# Exploring a minibinder interface with a LytR/AlgR response regulator

The target is a LytR/AlgR family response regulator transcription factor from Bacteroidota.

Target sequence: MFDQKQKEFNSVQTEYIFIKTAKKTKKIMIRDILFIESMENYIVIYTSQSKETVYCTLKVIAENLPTRSFFQSHRSFIVNADHIQAIEGNIIEIGSHKIPVSRSFKDHIYNTYIEGHFIARNRKAGD

Starting binder sequence: SREEIAIRLVLEAAKAKSRGEASDETYDAYIDAFVKETGFDEDDFLSLFAVAYSLVEKYGEDYLDNNADVFIELRRKLRARQ

This is the structural model for those sequences.
């Protein structure tokens, strides 16, 4: 059986996920996720309204996120490009949060999420 | 300990960055010195730096210098990534 129909189905955007927290199963809207941080045995999902501890890996959560907007910035961080407000050196800013960017990820991030949206400065004549 | 050295280097880098004393080239030198002197990796530096820089920007250098909770938080974060 040919799996081309599975590719078409997988293009449907997921709008929410359910996570299991310490006391409840909670719905998180994907558009509200700012970034995700990994610790030794758990992740923390930072949203516009709360932060939630989930006992899974970055790999597991990443499989449930749209790749057009979510990318890994650091071995311990996944970032939602839709919420990036600024980048300063190896730091992404989202509101008051500062999220690290590993040097090994910088070229991929720039080429995939920034370059096509970048407004170049005017250059001096003759350069 | 190497943890104490690592945290001290990160705090100095964050303060230097906040004061406008760290160019991009100087910032890379902080990372390389951290790795060389402590044996922790670049990602360890960057995760600690993001916290320290946020704190110095929000509360000032005196907060970093005079608050034991800053050291404890950075040490906890460093250990959680090992």
């Amino acid at each position: 059986m040919f799996d081309q129909k599975q590719k078409e189905f997988n293009s449907v955007q997921t709008e929410y996920i359910f996570i299991k927290t310490a006391k409840k199963t909670k719905k998180i809207m994907i558009r509200d996720i700012l970034f995700i941080e990994s610790m030794e045995n758990y992740i923390v999902i930072y949203t516009s309204q709360s932060k939630e501890t989930v006992y899974c890996t970055l790999k597991v959560i990443a499989e449930n996120l749209p790749t057009r907007s979510f990318f890994q910035s650091h071995r311990s961080f996944i970032v939602n490009a839709d919420h990036i407000q600024a980048i300063e050196g190896n730091i992404i800013e989202i509101g008051s949060h500062k999220i690290p960017v590993s040097r090994s990820f910088k070229d991929h991030i720039y080429n995939t999420y920034i370059e096509g949206h970048f407004i170049a400065r005017n250059r001096k004549a003759g350069d | 300990s190497r943890e104490e050295i690592a945290i001290r280097l990160v705090l100095e880098a964050a303060k230097a960055k906040s004061r406008g004393e760290a160019s991009d080239e100087t910032y890379d030198a902080y990372i390389d010195a951290f790795v060389k002197e402590t044996g922790f990796d670049e990602d360890d530096f960057l995760s600690l730096f993001a916290v320290a820089y946020s704190l110095v920007e929000k509360y000032g250098e005196d907060y970093l210098d005079n608050n034991a909770d800053v050291f404890i938080e950075l040490r906890r974060k460093l250990r959680a990534r090992q």

All structures and effects described here come from computational prediction, not measurement, and real binding may differ.

## Around the target's R103 and N90

The first mutant, E42D, was predicted to engage the target more strongly than the starting binder did. In the binder's helix 3, E42 had lain against the target's R103, forming a salt bridge and a hydrogen bond to its backbone. The shorter aspartate kept only the salt bridge, so the contacts did not explain the gain. E42D became the parent sequence, the best design so far and the base for further mutations.

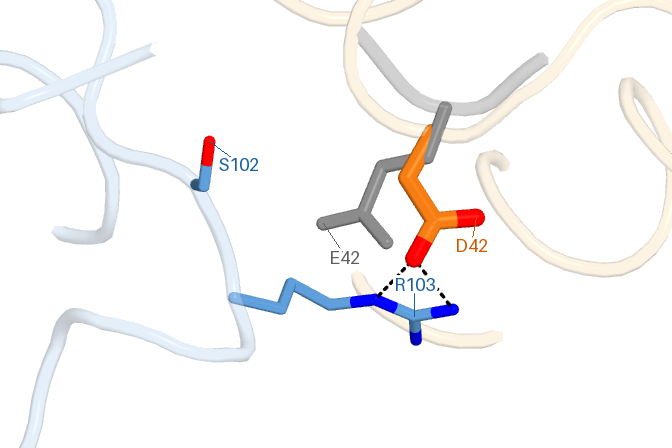
E42D beside the target's S102 and R103, with the old side chain in gray, the new one in orange and target residues in blue. Each close-up shows one of several predicted models, with close polar atoms joined by dashes; only those that persist from model to model count as bonds in the text.

D28E+L46K+A80E was built from that parent and came out as a much weaker binder in the prediction, with no reliable placement on the target. The binder's D28 had paired with the target's R103, L46 had rested against N90 and S102, and A80 had grazed E40. Lysine near R103 and glutamate near E40 could both bring repulsion, but their effects could not be separated.

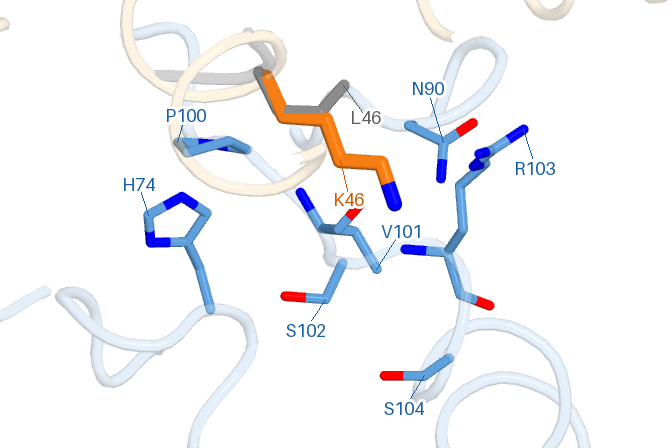
L46K laid onto the parent's pose, near the target's N90, S102 and R103.

## Helix 3 and the target's K98 and R75

Y27S+S47A+S54E helped predicted binding. The binder's S54 had simply touched the target's K98, whereas E54 also reached S96 and hydrogen-bonded to the K98 backbone. Serine at binder position 27 gave up the tyrosine's contact with N90, and A47 stayed at the fringe of the interface. The binder's Y53 traded a hydrogen bond to E88 for contact with I91, and D43 lost one to the R75 backbone. The longer reach of E54 may have helped, though it was not tested alone. All three mutations were kept.

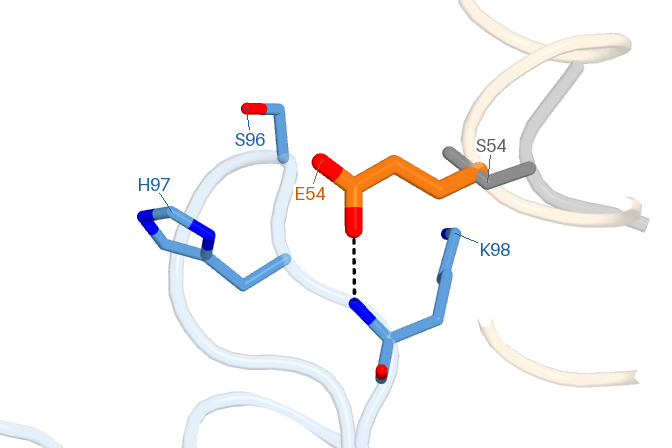
S54E alongside the target's S96, H97 and K98.

The D44S+R81L mutant was expected to bind more strongly than the parent sequence. S44 surrendered a salt bridge with the target's R75. In the binder's helix 5, R81 had hydrogen-bonded to the target's S76 but held a positive charge close to R75. Leucine removed that charge, and its backbone hydrogen-bonded to R75. Relief of repulsion plausibly outweighed the lost bonds, and the pair was carried forward.

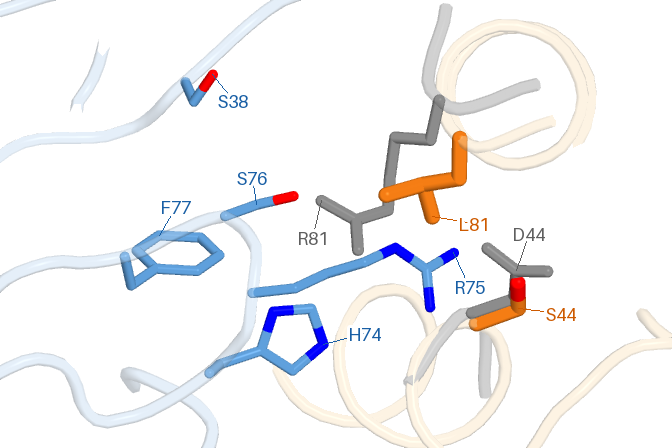
R81L and D44S around the target's H74, R75 and S76.

## The middle of helix 3

L46Y, made from the updated parent sequence, was modelled as a far weaker binder. Tyrosine still touched the target's N90 and S102 and even added a hydrogen bond to R103. However, the binder's I31 and D32, both in helix 2, lost their hold on that arginine. The bulky ring probably disturbed a site that leucine fitted well, so the leucine stayed.

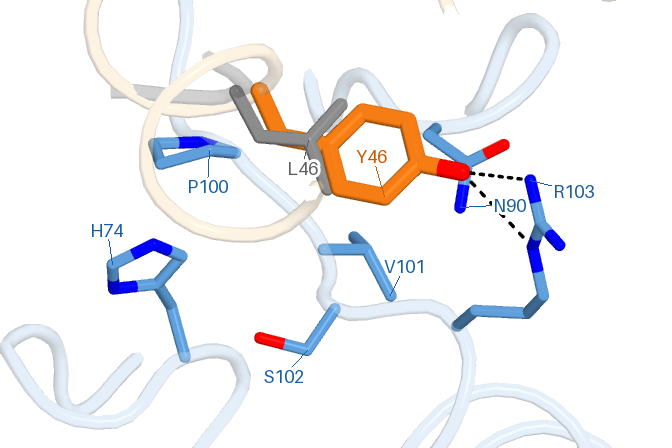
L46Y among the target's N90, S102 and R103.

A47Q+E54T badly hurt computed binding. The binder's Q47 pressed against the target's H74 and F77 and hydrogen-bonded to S76, while K17 and D24 picked up contacts elsewhere. But T54 lost the hydrogen bond to the K98 backbone and only skimmed that stretch, and the binder's A50 also left K98. The new contacts apparently could not make up for a looser grip there.

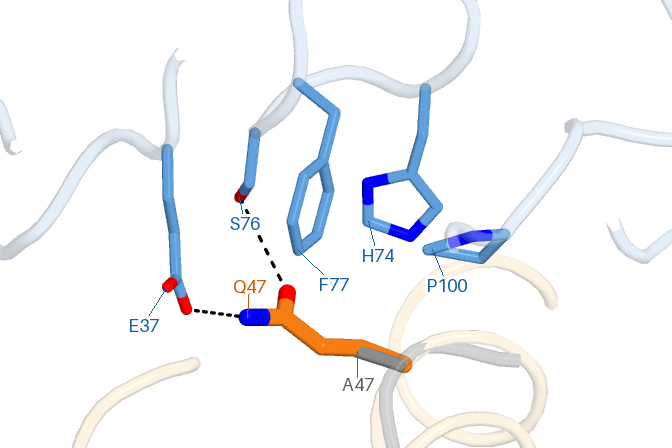
A47Q facing the target's H74, S76 and F77.

The D43E+A50R mutant was predicted to engage the target much less strongly than its parent. The binder's E43 kept hydrogen bonds to the target's H74 and S102 but no longer formed a salt bridge with R75. R50 still touched K98 and P100 and stretched to F77 and a salt bridge with E37. The whole binder shifted, pulling L46 off S102 and E54 off S96, perhaps to make room for the larger side chains.

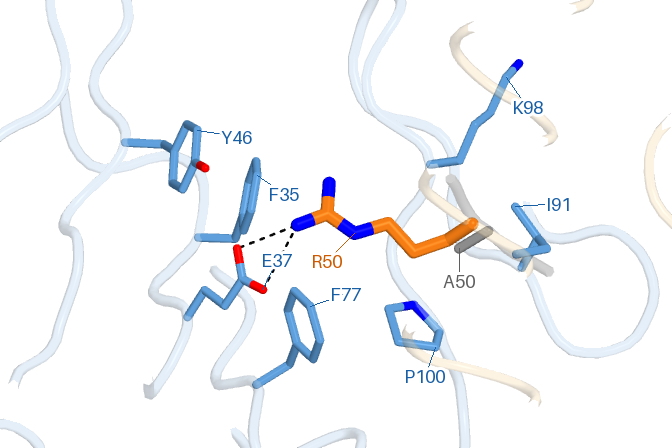
A50R with the target's E37, F77, K98 and P100.

## Helix 5 and the loop before helix 3

K77Q gave a weaker binder than the parent sequence in the prediction. The binder's K77, in helix 5, had formed a salt bridge with the target's E37, and neutral glutamine found no lasting contact. Since this mutation came alone, it was good evidence that the charge pair contributed.

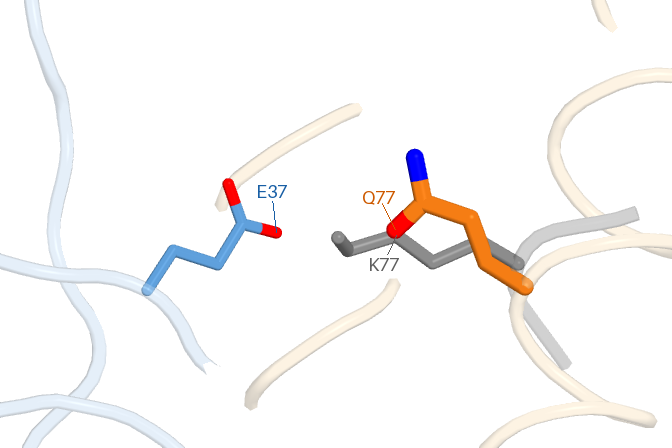
K77Q opposite the target's E37.

D32W+D41R sharply reduced predicted binding and left the binder without a dependable position. Its D32 had paired with the target's R103, and its loop residue D41 with R75. Both acids were now gone, and R41 would face another arginine, a likely source of repulsion.

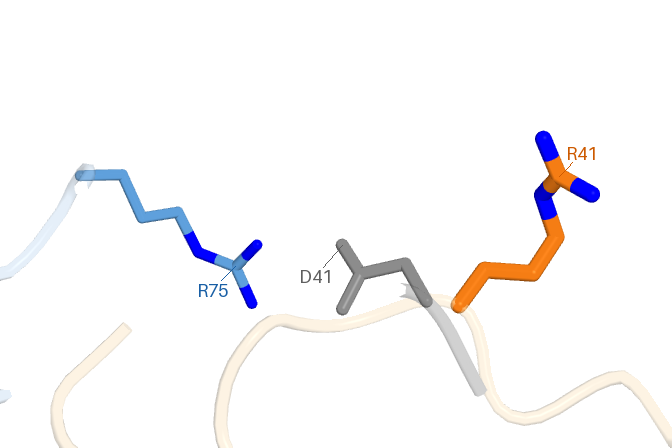
D41R laid onto the parent's pose, next to the target's R75.

The V51R+A80R mutant bound more strongly than its parent in the model. Neither binder position had been in steady contact with the target, and R51 remained clear of it. R80 reached the target's M39 and E40, while E54 added contact with H97. A long, positive side chain should suit that acidic loop, although V51R may have contributed indirectly. This mutant became the parent sequence.

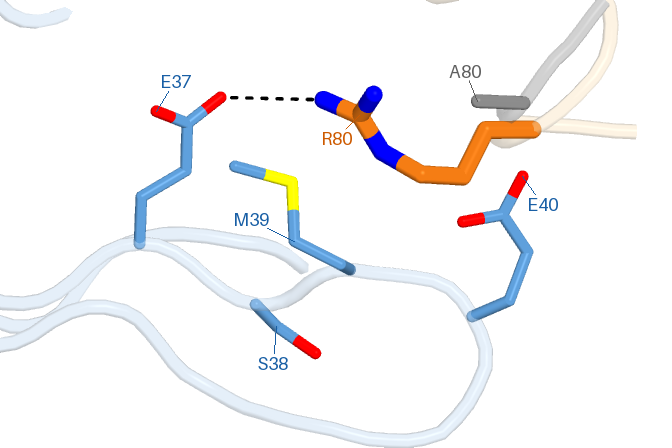
A80R near the target's M39 and E40.

D41Y+Y53V, built on the new parent, was predicted to be a much weaker binder, and no trustworthy complex emerged. Tyrosine could not reproduce D41's salt bridge with the target's R75, and valine was probably too short to cover K98 as Y53 had. Either could have been responsible.

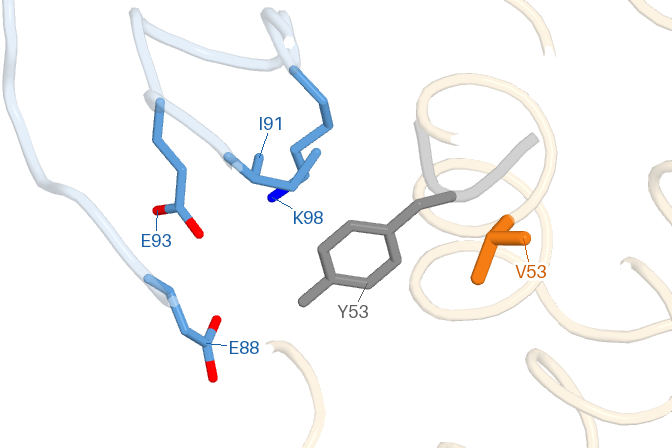
Y53V laid onto the parent's pose, near the target's E88, I91 and K98.

## The acids facing the target's R103

D42M+E54Q+R80K hurt modelled binding. The binder's Q54 kept the glutamate's contacts, including the hydrogen bond to the target's K98 backbone, while K80 retained M39 but lost E40. M42 replaced a salt bridge to R103 with simple packing. The binder's I31 and D32 also let go of R103, and L46 of S102, which suggested that loosening around this arginine was part of the cost.

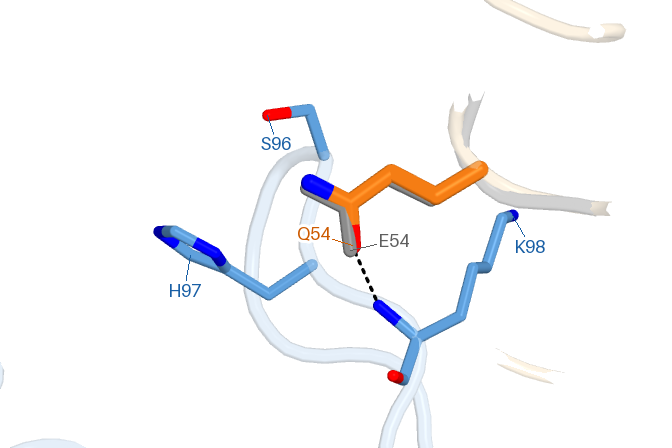
E54Q beside the target's S96, H97 and K98.

The D32M+F49L mutant was expected to bind about as strongly as the parent sequence, and was not adopted. M32 lost the salt bridge to the target's R103, as did the binder's D28, and L49 fell short of I91. D42 settled closer against R103, which may have compensated. That arginine evidently did not need every surrounding acid.

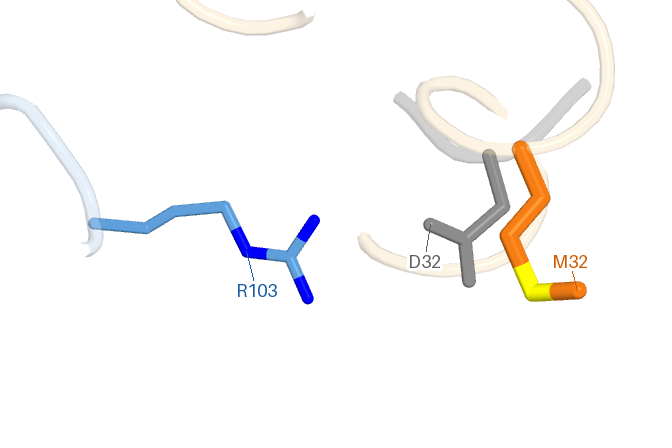
D32M near the target's R103.

## The patch around the target's P100

I31P+A50L produced a far weaker binder in the prediction, with no credible docking arrangement. The binder's I31 had lain against the target's R103, and A50 against K98 and P100. Proline could have distorted helix 2, and leucine could have crowded the space that held alanine's methyl group.

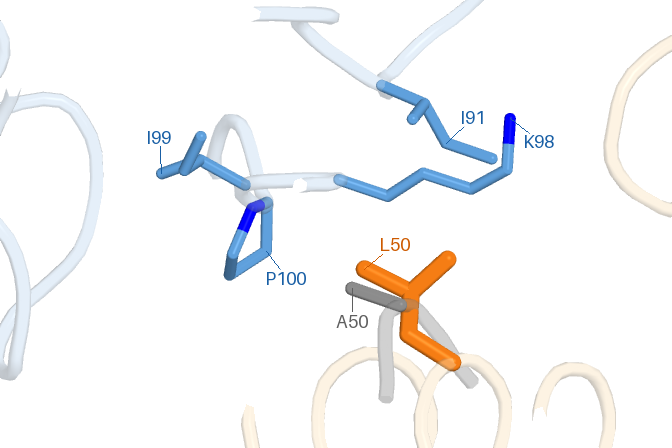
A50L against the target's K98, I99 and P100.

L46Q+A50S greatly weakened computed binding despite modest contact changes. The binder's Q46 kept the target's N90 but lost S102, and S50 still touched K98 and P100. Both mutations put polar groups where nonpolar ones had been, probably at a cost in shedding water that no new hydrogen bond repaid.

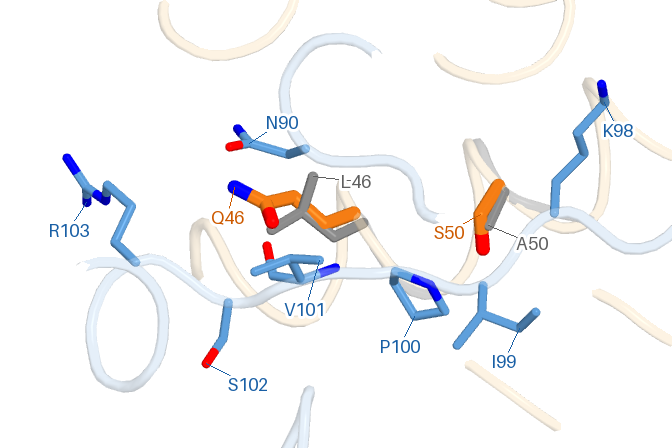
L46Q and A50S along the target's N90, K98, P100 and S102.

The D41E+A50D mutant was predicted to engage the target far less strongly than its parent, and could not be placed with any certainty. E41 preserved the charge that had paired with the target's R75 but lengthened the side chain. D50 would put a charge against the nonpolar ring of the target's P100. That seemed the harsher change, though neither was isolated.

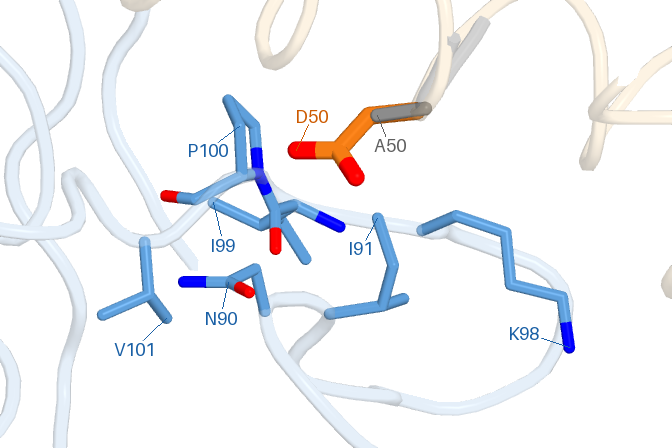
A50D laid onto the parent's pose, near the target's K98 and P100.

## The edges near the target's K98 and R75

E57D+L81R was the weaker binder when modelled against the parent sequence. The binder's D57 gained a salt bridge with the target's K98, which E57 had only brushed. R81 recovered its hydrogen bond to S76, along with its unfavorable proximity to R75. Together with the earlier gain from D44S+R81L, this pointed toward repulsion at position 81.

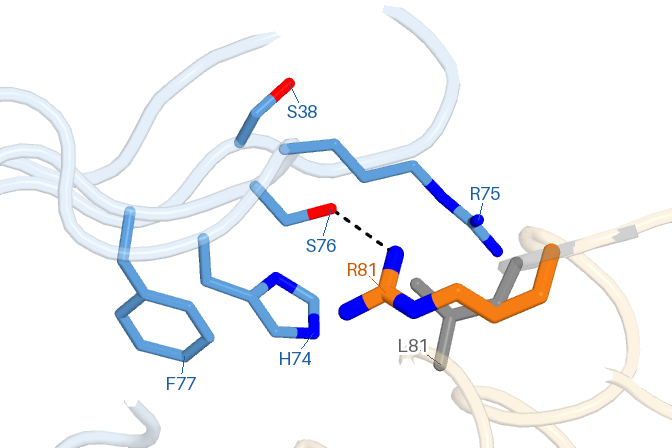
L81R beside the target's R75 and S76.

D28T+E57R+R80L severely hurt predicted binding. None of the new side chains held a steady contact, so the binder lost D28's salt bridge with the target's R103 and R80's contacts with M39 and E40. It also shifted, drawing K17 away from the target's E88 and E54 away from S96 and H97. The damage could not be assigned to one mutation.

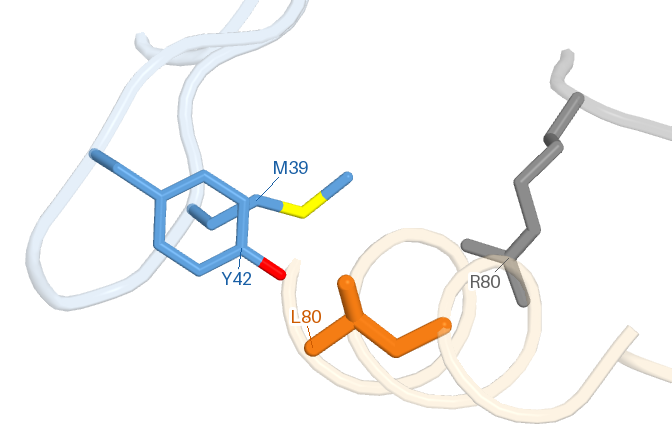
R80L near the target's M39 and Y42, with the parent binder laid onto the mutant's pose.

The F49L+Y53R mutant roughly matched the parent sequence in expected binding and was not kept. L49 again lost the target's I91. R53 still lay along K98, now with like charges close together, but formed a salt bridge with E88. The binder's E57 paired with K98, while K17 left E88 and E54 left S96. These gains and losses appeared to cancel.

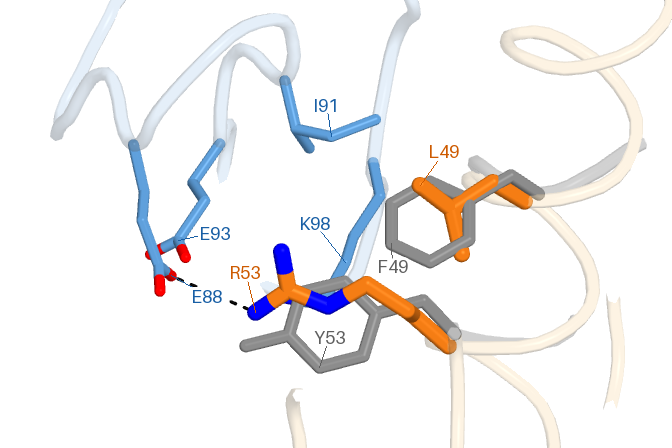
Y53R and F49L near the target's E88, I91 and K98.

## What this target wants from a binder

The best design carried Y27S+E42D+D44S+S47A+V51R+S54E+A80R+R81L. Its interface was modelled confidently, and it was predicted to bind far better than the starting binder.

Final binder sequence: SREEIAIRLVLEAAKAKSRGEASDETSDAYIDAFVKETGFDDDSFLALFARAYELVEKYGEDYLDNNADVFIELRRKLRRLQ

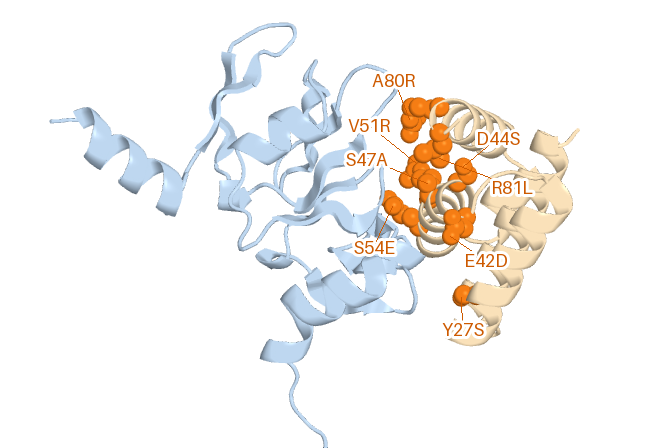
The final complex, with the target in pale blue, the binder in pale orange and side chains that differ from the start as orange spheres.

The predictions favored a nonpolar center on helix 3, with the binder's L46 against the target's N90 and S102, and its small A50 against K98 and P100. Every mutant that put something bulkier, polar or charged at either position fared much worse, although only L46Y was tested alone.

Around that center, they favored complementary charges: the binder's D41 and D43 toward the target's R75, D42 toward R103 with support from D28 and D32, and K77 toward E37. Long side chains suited binder positions 54 and 80, with glutamate hydrogen-bonding to the target's K98 backbone and arginine reaching M39 and E40. The binder's D32, F49 and Y53 each tolerated a replacement in at least one combination.

The predictions argued against positive charge at binder positions 41 and 81, both near the target's R75, and against crowding the center for an extra hydrogen bond or salt bridge. Several mutants gained such a bond and were still expected to bind much more weakly.